Designing a nanobody against a hemerythrin-like protein

How can a binder grip a surface that offers charged side chains and exposed backbone, but little that is hydrophobic? That is the problem at this site on the hemerythrin-like domain-containing protein of Endozoicomonas montiporae, where two helices and the loop between them form most of the surface. All structures and outcomes here reflect how a computer model sees the interface, and none comes from an experiment.

Target sequence: MDNALYIVWDEDEATGIPVIDEQYRSMVSMINTLYYFIGQDRGDEFLKPVMKMVEQFALLHFATQEEMMLQTGYEQLDEHRKMHQTLLENARQILYEQATPEGAIRALRFLSQWWRKHMNGEDKKFVEHCRKHGEFINAWNAV

Starting nanobody: DVQLQASGGGSVQAGGSLRLSCVASQNLSNFRNIGWYRQVPGSQRERVALIYKNRANAAGSVEGRFTISRDNAKNSIYLQMNNLKPEDSAVYYCRAASRYSYWGQGTQVTVSS

Predicted structure:
């Protein structure tokens, strides 16, 4: 682990939807915070506080996305909701289990893989849907 | 539990019109989102028209030709399709959504040259 940050936010990966991009930065910050404490040999101590914050913030992020998907009539809303529930179930399992240093490393790997897949895969499909119906982006900027 | 029953599909020549209907088993005011979607074999469903917060929008591909409407007294959602083109041929699905989505069974629209 030669980097100070586990994930470096890249502005070229921004969706262009301001509230979503701010939420992405917040998730990256939580992942990098777990990484920091793993590097201090305190991963087991901070696994559950970070995962609790991740769980609660994910609830807000998913509600925001699902509302936007509902508002725009996104065809794959129900499928996306299922993916969100799968993440929440995994996070809750981590919170239920006994915290160990090895568990903190597994959680870091899980969060990074989930963030990469969700952001670069499924959320890009929604962004394309939003661009196709351009009026929607202006409405969110006004609210 | 919500059921949506779609009807009104059929065969027409290009330039023709059809009106699709969709009857809901609940009051339409229970839904935040009401829409029509279409799907050709091998493709994903695409949004055609939407009513959200009493605002109606149609996809650019059908601009000016399709109009979505609703009749709350009849719990019905309509899609008026004018100046139909062969590329409009698809199965058309109605949808009503809030916390959950409910889909109609689909009605086939076939437009011949």
């Amino acid at each position: 682990m030669d980097n100070a940050l586990y994930i470096v936010w890249d502005e070229d990966e921004a969706t262009g939807i301001p509230v979503i991009d701010e939420q992405y930065r917040s998730m990256v910050s939580m992942i990098n915070t777990l990484y920091y404490f793993i590097g201090q040999d305190r991963g087991d101590e901070f696994l559950k506080p970070v995962m609790k914050m991740v769980e609660q913030f994910a609830l807000l992020h998913f509600a925001t996305q699902e509302e936007m998907m509902l508002q725009t009539g996104y065809e794959q809303l129900d499928e996306h909701r299922k993916m969100h529930q799968t993440l929440l179930e995994n996070a809750r399992q981590i919170l239920y289990e006994q915290a160990t240093p090895e568990g903190a490393i597994r959680a870091l790997r899980f969060l990074s893989q989930w963030w990469r897949k969700h952001m670069n895969g499924e959320d890009k499909k929604f962004v394309e849907h939003c661009r196709k119906h351009g009026e929607f982006i202006n409405a969110w900027n006004a609210v | 539990d919500v059921q949506l029953q779609a009807s009104g599909g059929g065969s027409v020549q290009a330039g023709g019109s059809l009106r699709l209907s969709c009857v809901a088993s609940q009051n339409l005011s229970n839904f935040r989102n009401i829409g029509w979607y279409r799907q050709v074999p091998g493709s994903q469903r695409e949004r055609v028209a939407l009513i959200y917060k009493n605002r109606a929008n149609a996809a650019g591909s059908v601009e000016g030709r399709f109009t979505i409407s609703r009749d709350n007294a009849k719990n019905s959602i309509y899609l008026q399709m004018n100046n139909l083109k062969p590329e409009d041929s698809a199965v058309y699905y109605c949808r009503a959504a809030s916390r959950y989505s409910y889909w109609g069974q689909g009605t086939q629209v076939t437009v011949s040259s």

Numbering runs sequentially along each chain and follows no antibody scheme. Mutations are always in the nanobody, and each mutant is made from the best design so far and compared with it.

The first mutant is Arg32Lys/Ser98Gly. In CDR1, Arg32 forms a salt bridge with the target's Glu67 and rests on its Leu70, while in CDR3 the backbone of Ser98 hydrogen-bonds to the target's Arg81. The mutant ranks better, and both mutations are kept. Lys32 and Gly98 reproduce the old contacts, and the nanobody's Leu50 comes off target Gly73. The contacts do not explain the gain, and neither mutation can be credited alone.

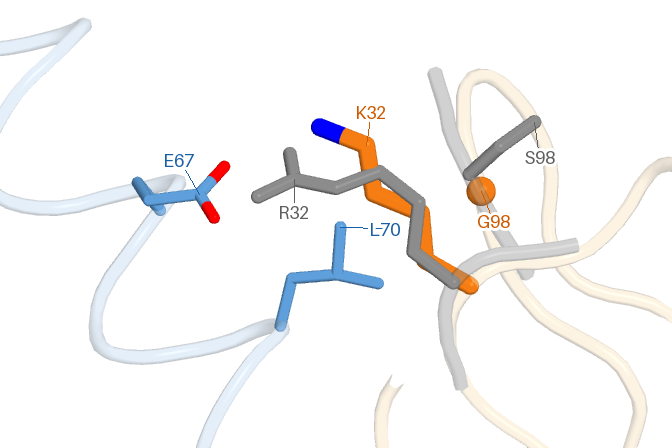
Arg32Lys/Ser98Gly near target Glu67 and Leu70, with old side chains gray, new ones orange and target residues blue. Each close-up shows one of several predicted models, with close polar atoms joined by dashes; a bond that most other predictions lack is treated as absent in the text.

Ser101Arg replaces a CDR3 serine that hydrogen-bonds to the target's Asp78. It scores far below the best design so far, and the model cannot place it with confidence. Arginine could pair with an aspartate, but it is probably too long for a spot that serine already reaches.

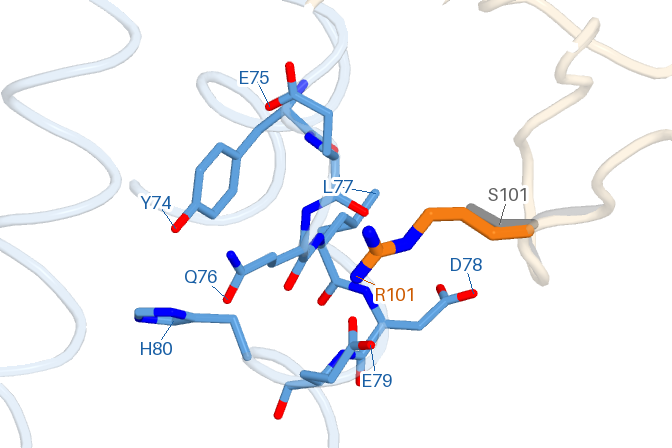
Ser101Arg overlaid on the earlier pose, beside target residues Tyr74 to His80.

Ser101Tyr puts an aromatic ring and its hydroxyl in place of the same Asp78 partner. The modelled interface deteriorates sharply, leaving no reliable pose. A hydroxyl is apparently not enough when it sits on a bulky side chain.

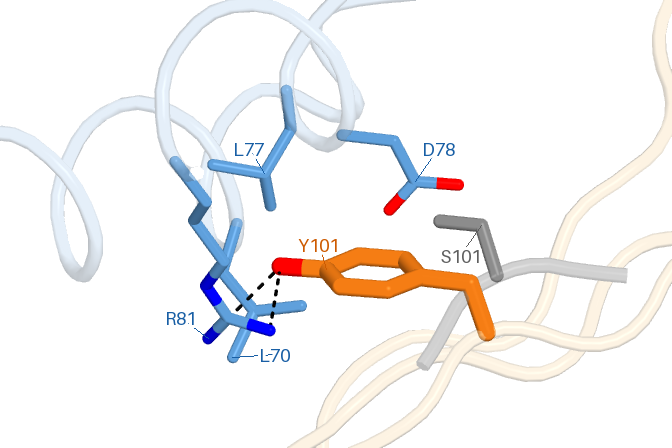
Ser101Tyr with target Leu70, Leu77, Asp78 and Arg81.

Arg95Thr shortens a CDR3 residue that hydrogen-bonds to the backbone of target Tyr74. This mutant ranks far worse and has no dependable binding mode. Threonine probably cannot reach that backbone, and it removes a positive charge from an acidic neighborhood.

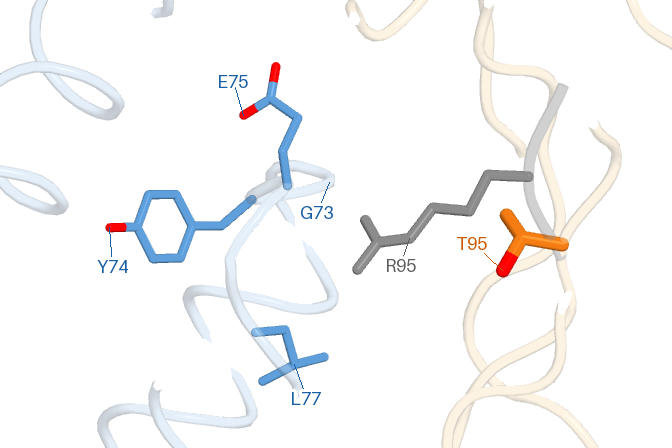
Arg95Thr with target Gly73, Tyr74, Glu75 and Leu77.

Arg95Ser/Ser101Asn changes the partners of both the target's Tyr74 backbone and its Asp78. It underperforms in silico. Ser95 makes no lasting contact and Asn101 only grazes Asp78 and Arg81, although the nanobody's Leu50 regains target Gly73. The lost hydrogen bonds are the likely cost, but it is unclear why this pair suffers less than Arg95Thr alone.

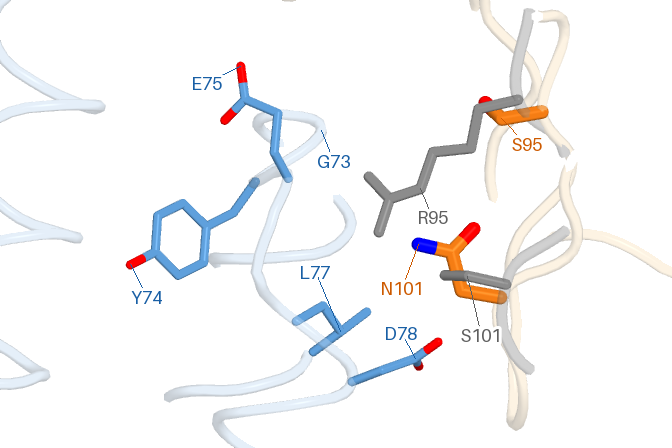
Arg95Ser/Ser101Asn with target Gly73, Tyr74, Glu75, Leu77 and Asp78.

Leu50His alters a CDR2 residue that lies against the target's Thr72. The modelled interface improves, and this becomes the best design so far. His50 packs on Thr72 and Gly73 and hydrogen-bonds to the backbone of Gln71. The nanobody's Lys32 shifts its packing from Leu70 to Glu67, and its Arg47 loses a salt bridge with target Glu135. A compact polar ring plausibly suits exposed backbone better than leucine does.

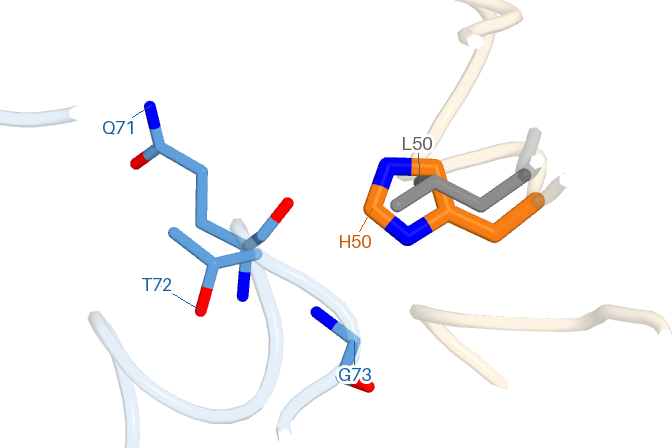
Leu50His with target Gln71, Thr72 and Gly73.

His50Leu/Gly98Asp removes the histidine that meets target Gln71, Thr72 and Gly73, and adds an acid where the nanobody's backbone meets Arg81. The pair ranks worse. Leu50 touches only Thr72, and the shifts at the nanobody's Lys32 and Arg47 reverse. Asp98 keeps the backbone bond but forms no salt bridge with Arg81. Losing histidine could account for the decline, though aspartate may contribute.

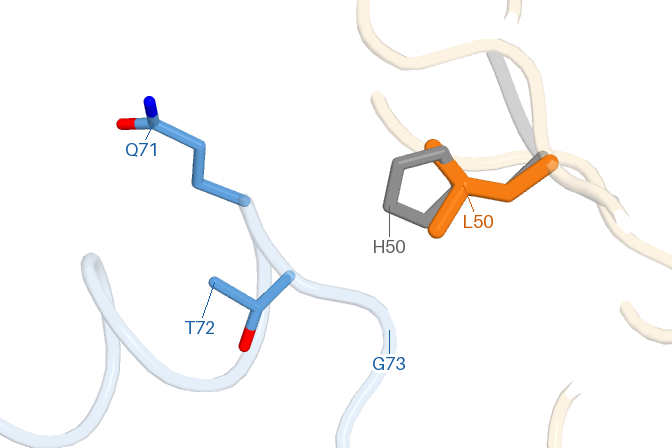
His50Leu with target Gln71, Thr72 and Gly73.

Arg99Phe changes a CDR3 residue whose backbone hydrogen-bonds to target Arg81. It scores far below the best design so far, with no trustworthy pose. A backbone contact does not explain such dependence on the side chain, so arginine may matter for its charge or for the shape of the loop.

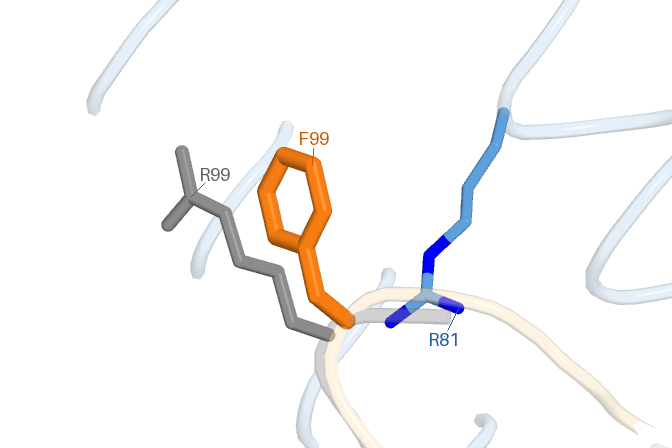
Arg99Phe overlaid on the earlier pose, beside target Arg81.

Ala97Gly removes a CDR3 methyl group from a residue that only brushes the target's Leu70 and Leu77. The modelled interface deteriorates. Gly97 retains just a faint contact with Leu70. The nanobody's Arg95 trades its bond to Tyr74 for a salt bridge with Asp78, coming close to the like-charged target Arg81. Its Arg47 regains Glu135, and its Lys32 packs less on Glu67. Alanine may help hold CDR3 in shape.

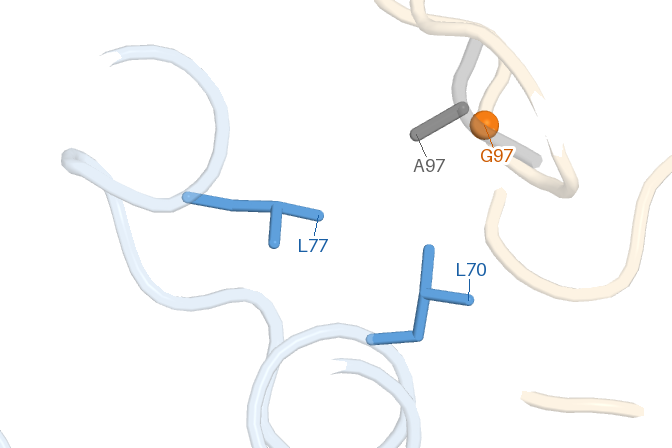
Ala97Gly with target Leu70 and Leu77.

Arg95Ile/Gly98Thr puts branched side chains at the positions that bond to the target's Tyr74 backbone and Arg81. The mutant underperforms badly in silico and cannot be docked with confidence. Losing arginine may be sufficient, as Arg95Thr suggests, so the effect of Thr98 is unknown.

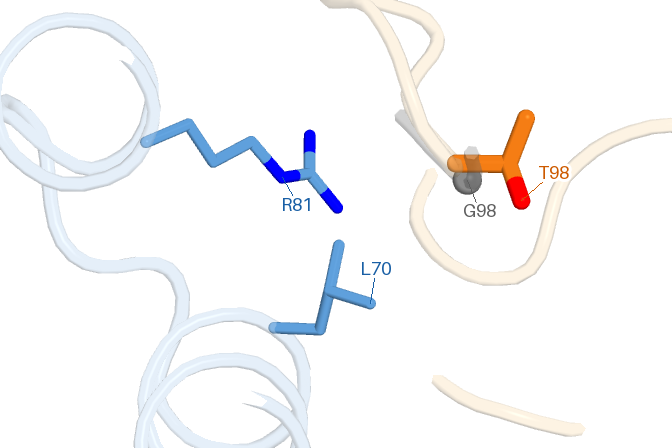
Gly98Thr with target Leu70 and Arg81.

Tyr100Phe takes the hydroxyl from a CDR3 residue that scarcely reaches target Arg81. It ranks about level and is not kept. Phe100 is just as peripheral, so the hydroxyl seems dispensable. Elsewhere, the nanobody's Arg47 regains Glu135, Lys32 loses its packing on Glu67, and His50 loses its bond to Gln71.

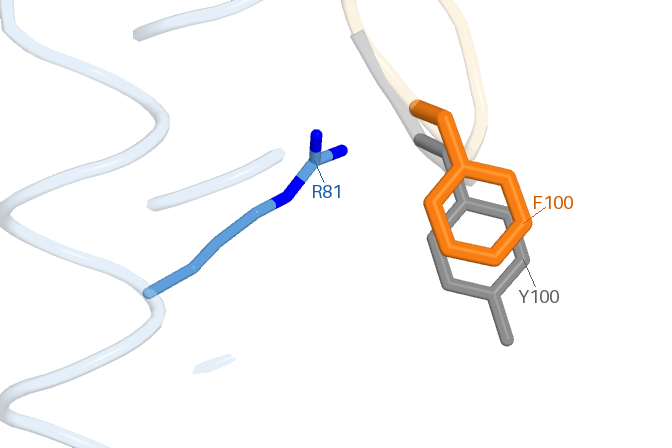
Tyr100Phe with target Arg81.

Tyr52Asp replaces a CDR2 tyrosine that hydrogen-bonds to target Glu67 and packs against Leu70 and Gln71. The result is far worse in rank, and the pose becomes uncertain. Aspartate gives up the ring's packing and probably repels Glu67.

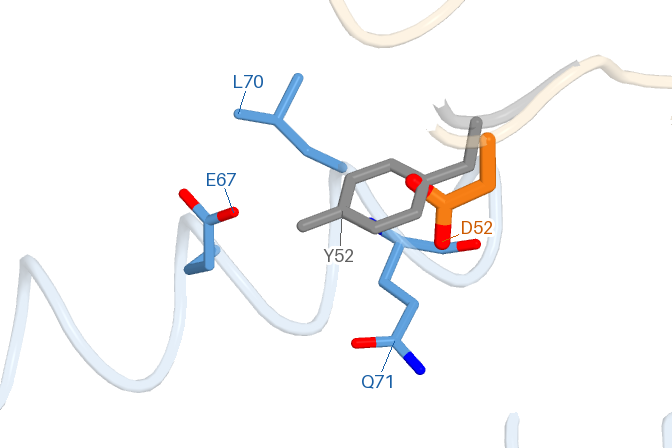
Tyr52Asp overlaid on the earlier pose, beside target Glu67, Leu70 and Gln71.

Arg99Trp places a larger ring on the residue whose backbone meets target Arg81. It scores far below the best design so far and finds no convincing pose. Together with Arg99Phe, this suggests that the position tolerates aromatic bulk or loss of charge poorly.

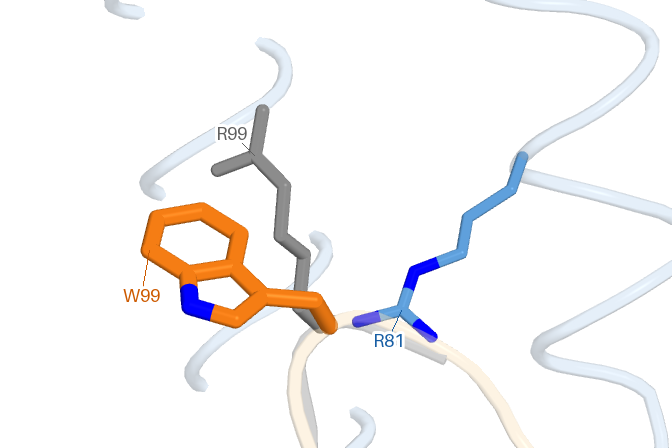
Arg99Trp overlaid on the earlier pose, beside target Arg81.

His50Tyr enlarges the ring that bonds to the target's Gln71 backbone and covers Thr72 and Gly73. The mutant ranks worse. Tyr50 keeps the bond and the Thr72 contact but packs on Phe136 in place of Gly73. The nanobody's Gln44 and Arg47 gain hydrogen bonds to target Gln76 and His129, respectively. Added contacts do not ensure a better design, and a close fit at Gly73 may matter more.

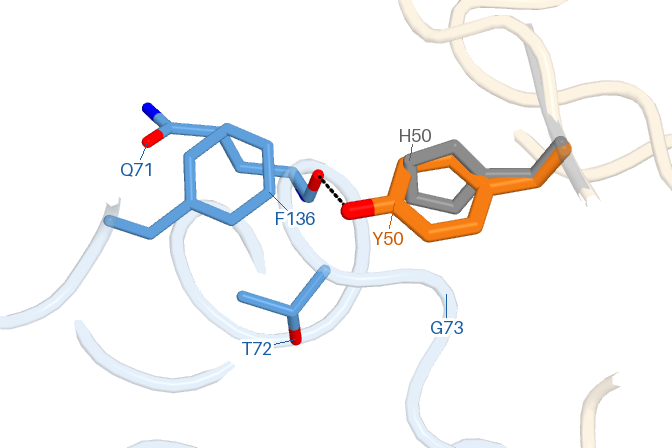
His50Tyr with target Gln71, Thr72, Gly73 and Phe136.

Ser101Thr adds a methyl group to the serine that bonds to target Asp78. The modelled interface holds steady, and serine stays. Thr101 packs on Asp78 and hydrogen-bonds to Arg81, while the nanobody's His50 loses its bond to Gln71. A small hydroxyl side chain seems to fit here with either partner.

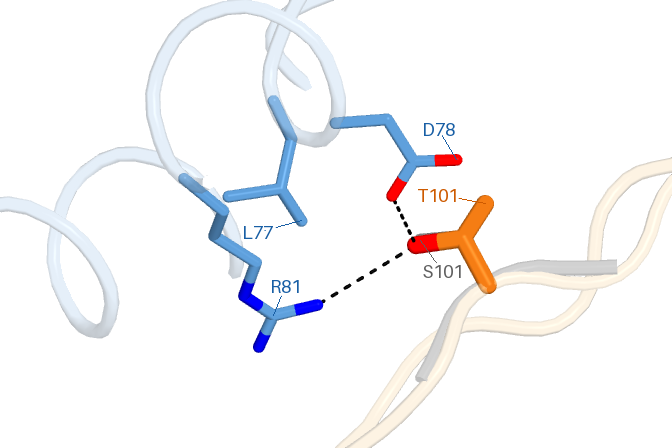
Ser101Thr with target Leu77, Asp78 and Arg81.

Arg95Lys/Ser101Phe again changes the partners of the target's Tyr74 backbone and Asp78. It ranks far worse, without a credible pose. Phenylalanine may crowd position 101 as tyrosine seems to, so this mutant cannot show whether lysine alone could replace Arg95.

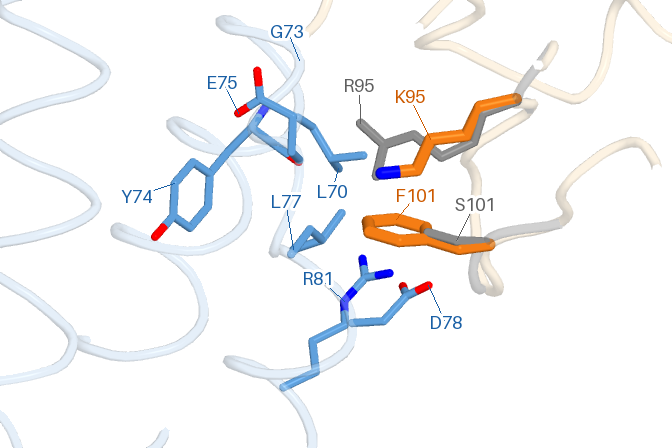
Arg95Lys/Ser101Phe overlaid on the earlier pose, with target residues including Tyr74, Asp78 and Arg81.

Arg95Tyr/Gly98Gln puts neutral polar side chains at the positions bonded to the target's Tyr74 backbone and Arg81. The modelled interface deteriorates severely, and no pose is well supported. The decline fits a need for Arg95, although Gln98 may share the blame.

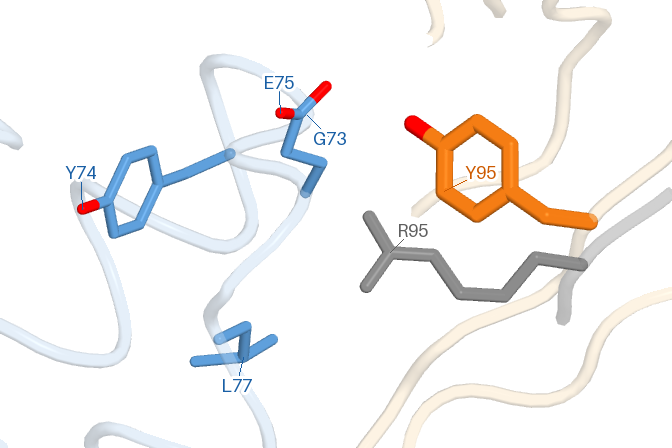
Arg95Tyr with target Gly73, Tyr74, Glu75 and Leu77.

Asn33Met changes a CDR1 residue that packs on target Leu70 and hydrogen-bonds to its backbone. It outperforms the best design so far in silico and is kept. Met33 gives up the hydrogen bond but lies across both Leu70 and Gly73. The nanobody's Tyr52 now packs on Glu67, and its Arg95 adds a salt bridge with Asp78 while still holding Tyr74. A flexible nonpolar chain probably covers this small hydrophobic patch better than an amide.

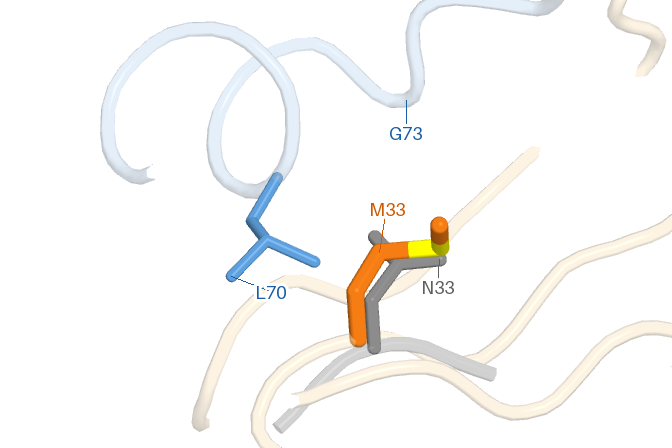
Asn33Met with target Leu70 and Gly73.

The best design overall carries Arg32Lys/Asn33Met/Leu50His/Ser98Gly. It ranks far better than the start, although its predicted interface is only moderately confident.

Final nanobody: DVQLQASGGGSVQAGGSLRLSCVASQNLSNFKMIGWYRQVPGSQRERVAHIYKNRANAAGSVEGRFTISRDNAKNSIYLQMNNLKPEDSAVYYCRAAGRYSYWGQGTQVTVSS

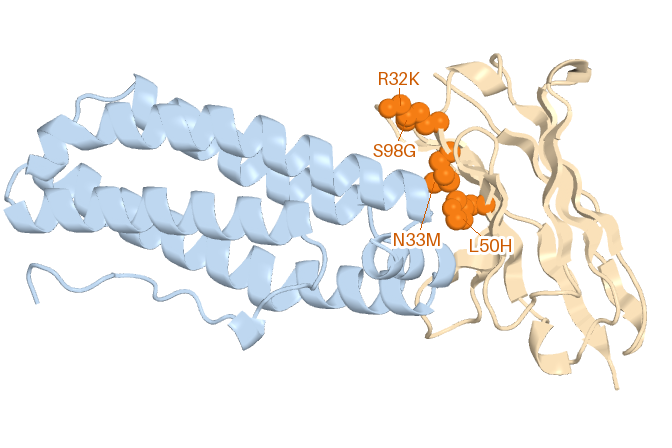
The final complex, with the target pale blue, the nanobody pale orange and the side chains that differ from the start as orange spheres.

For this target, the predictions favor a binder that covers Leu70 and Gly73, hydrogen-bonds to the exposed backbone from Gln71 to Glu75, and complements Glu67 and Asp78. On the nanobody, that means a positive residue at 32, nonpolar methionine at 33, compact polar histidine at 50 and tyrosine at 52. Framework residues Tyr37 and Arg47 also hold the target's loop, though neither is varied here.

In CDR3, the predictions favor arginine at 95 to reach the target's Tyr74 backbone and Asp78, alanine over glycine at 97, arginine at 99, and serine or threonine at 101. Position 98 meets target Arg81 through its backbone and accommodates glycine, while 100 accepts tyrosine or phenylalanine. They disfavor replacing Arg95, aromatic rings at 99, large side chains at 101, leucine or tyrosine at 50, and an acid at 52 facing the target's Glu67.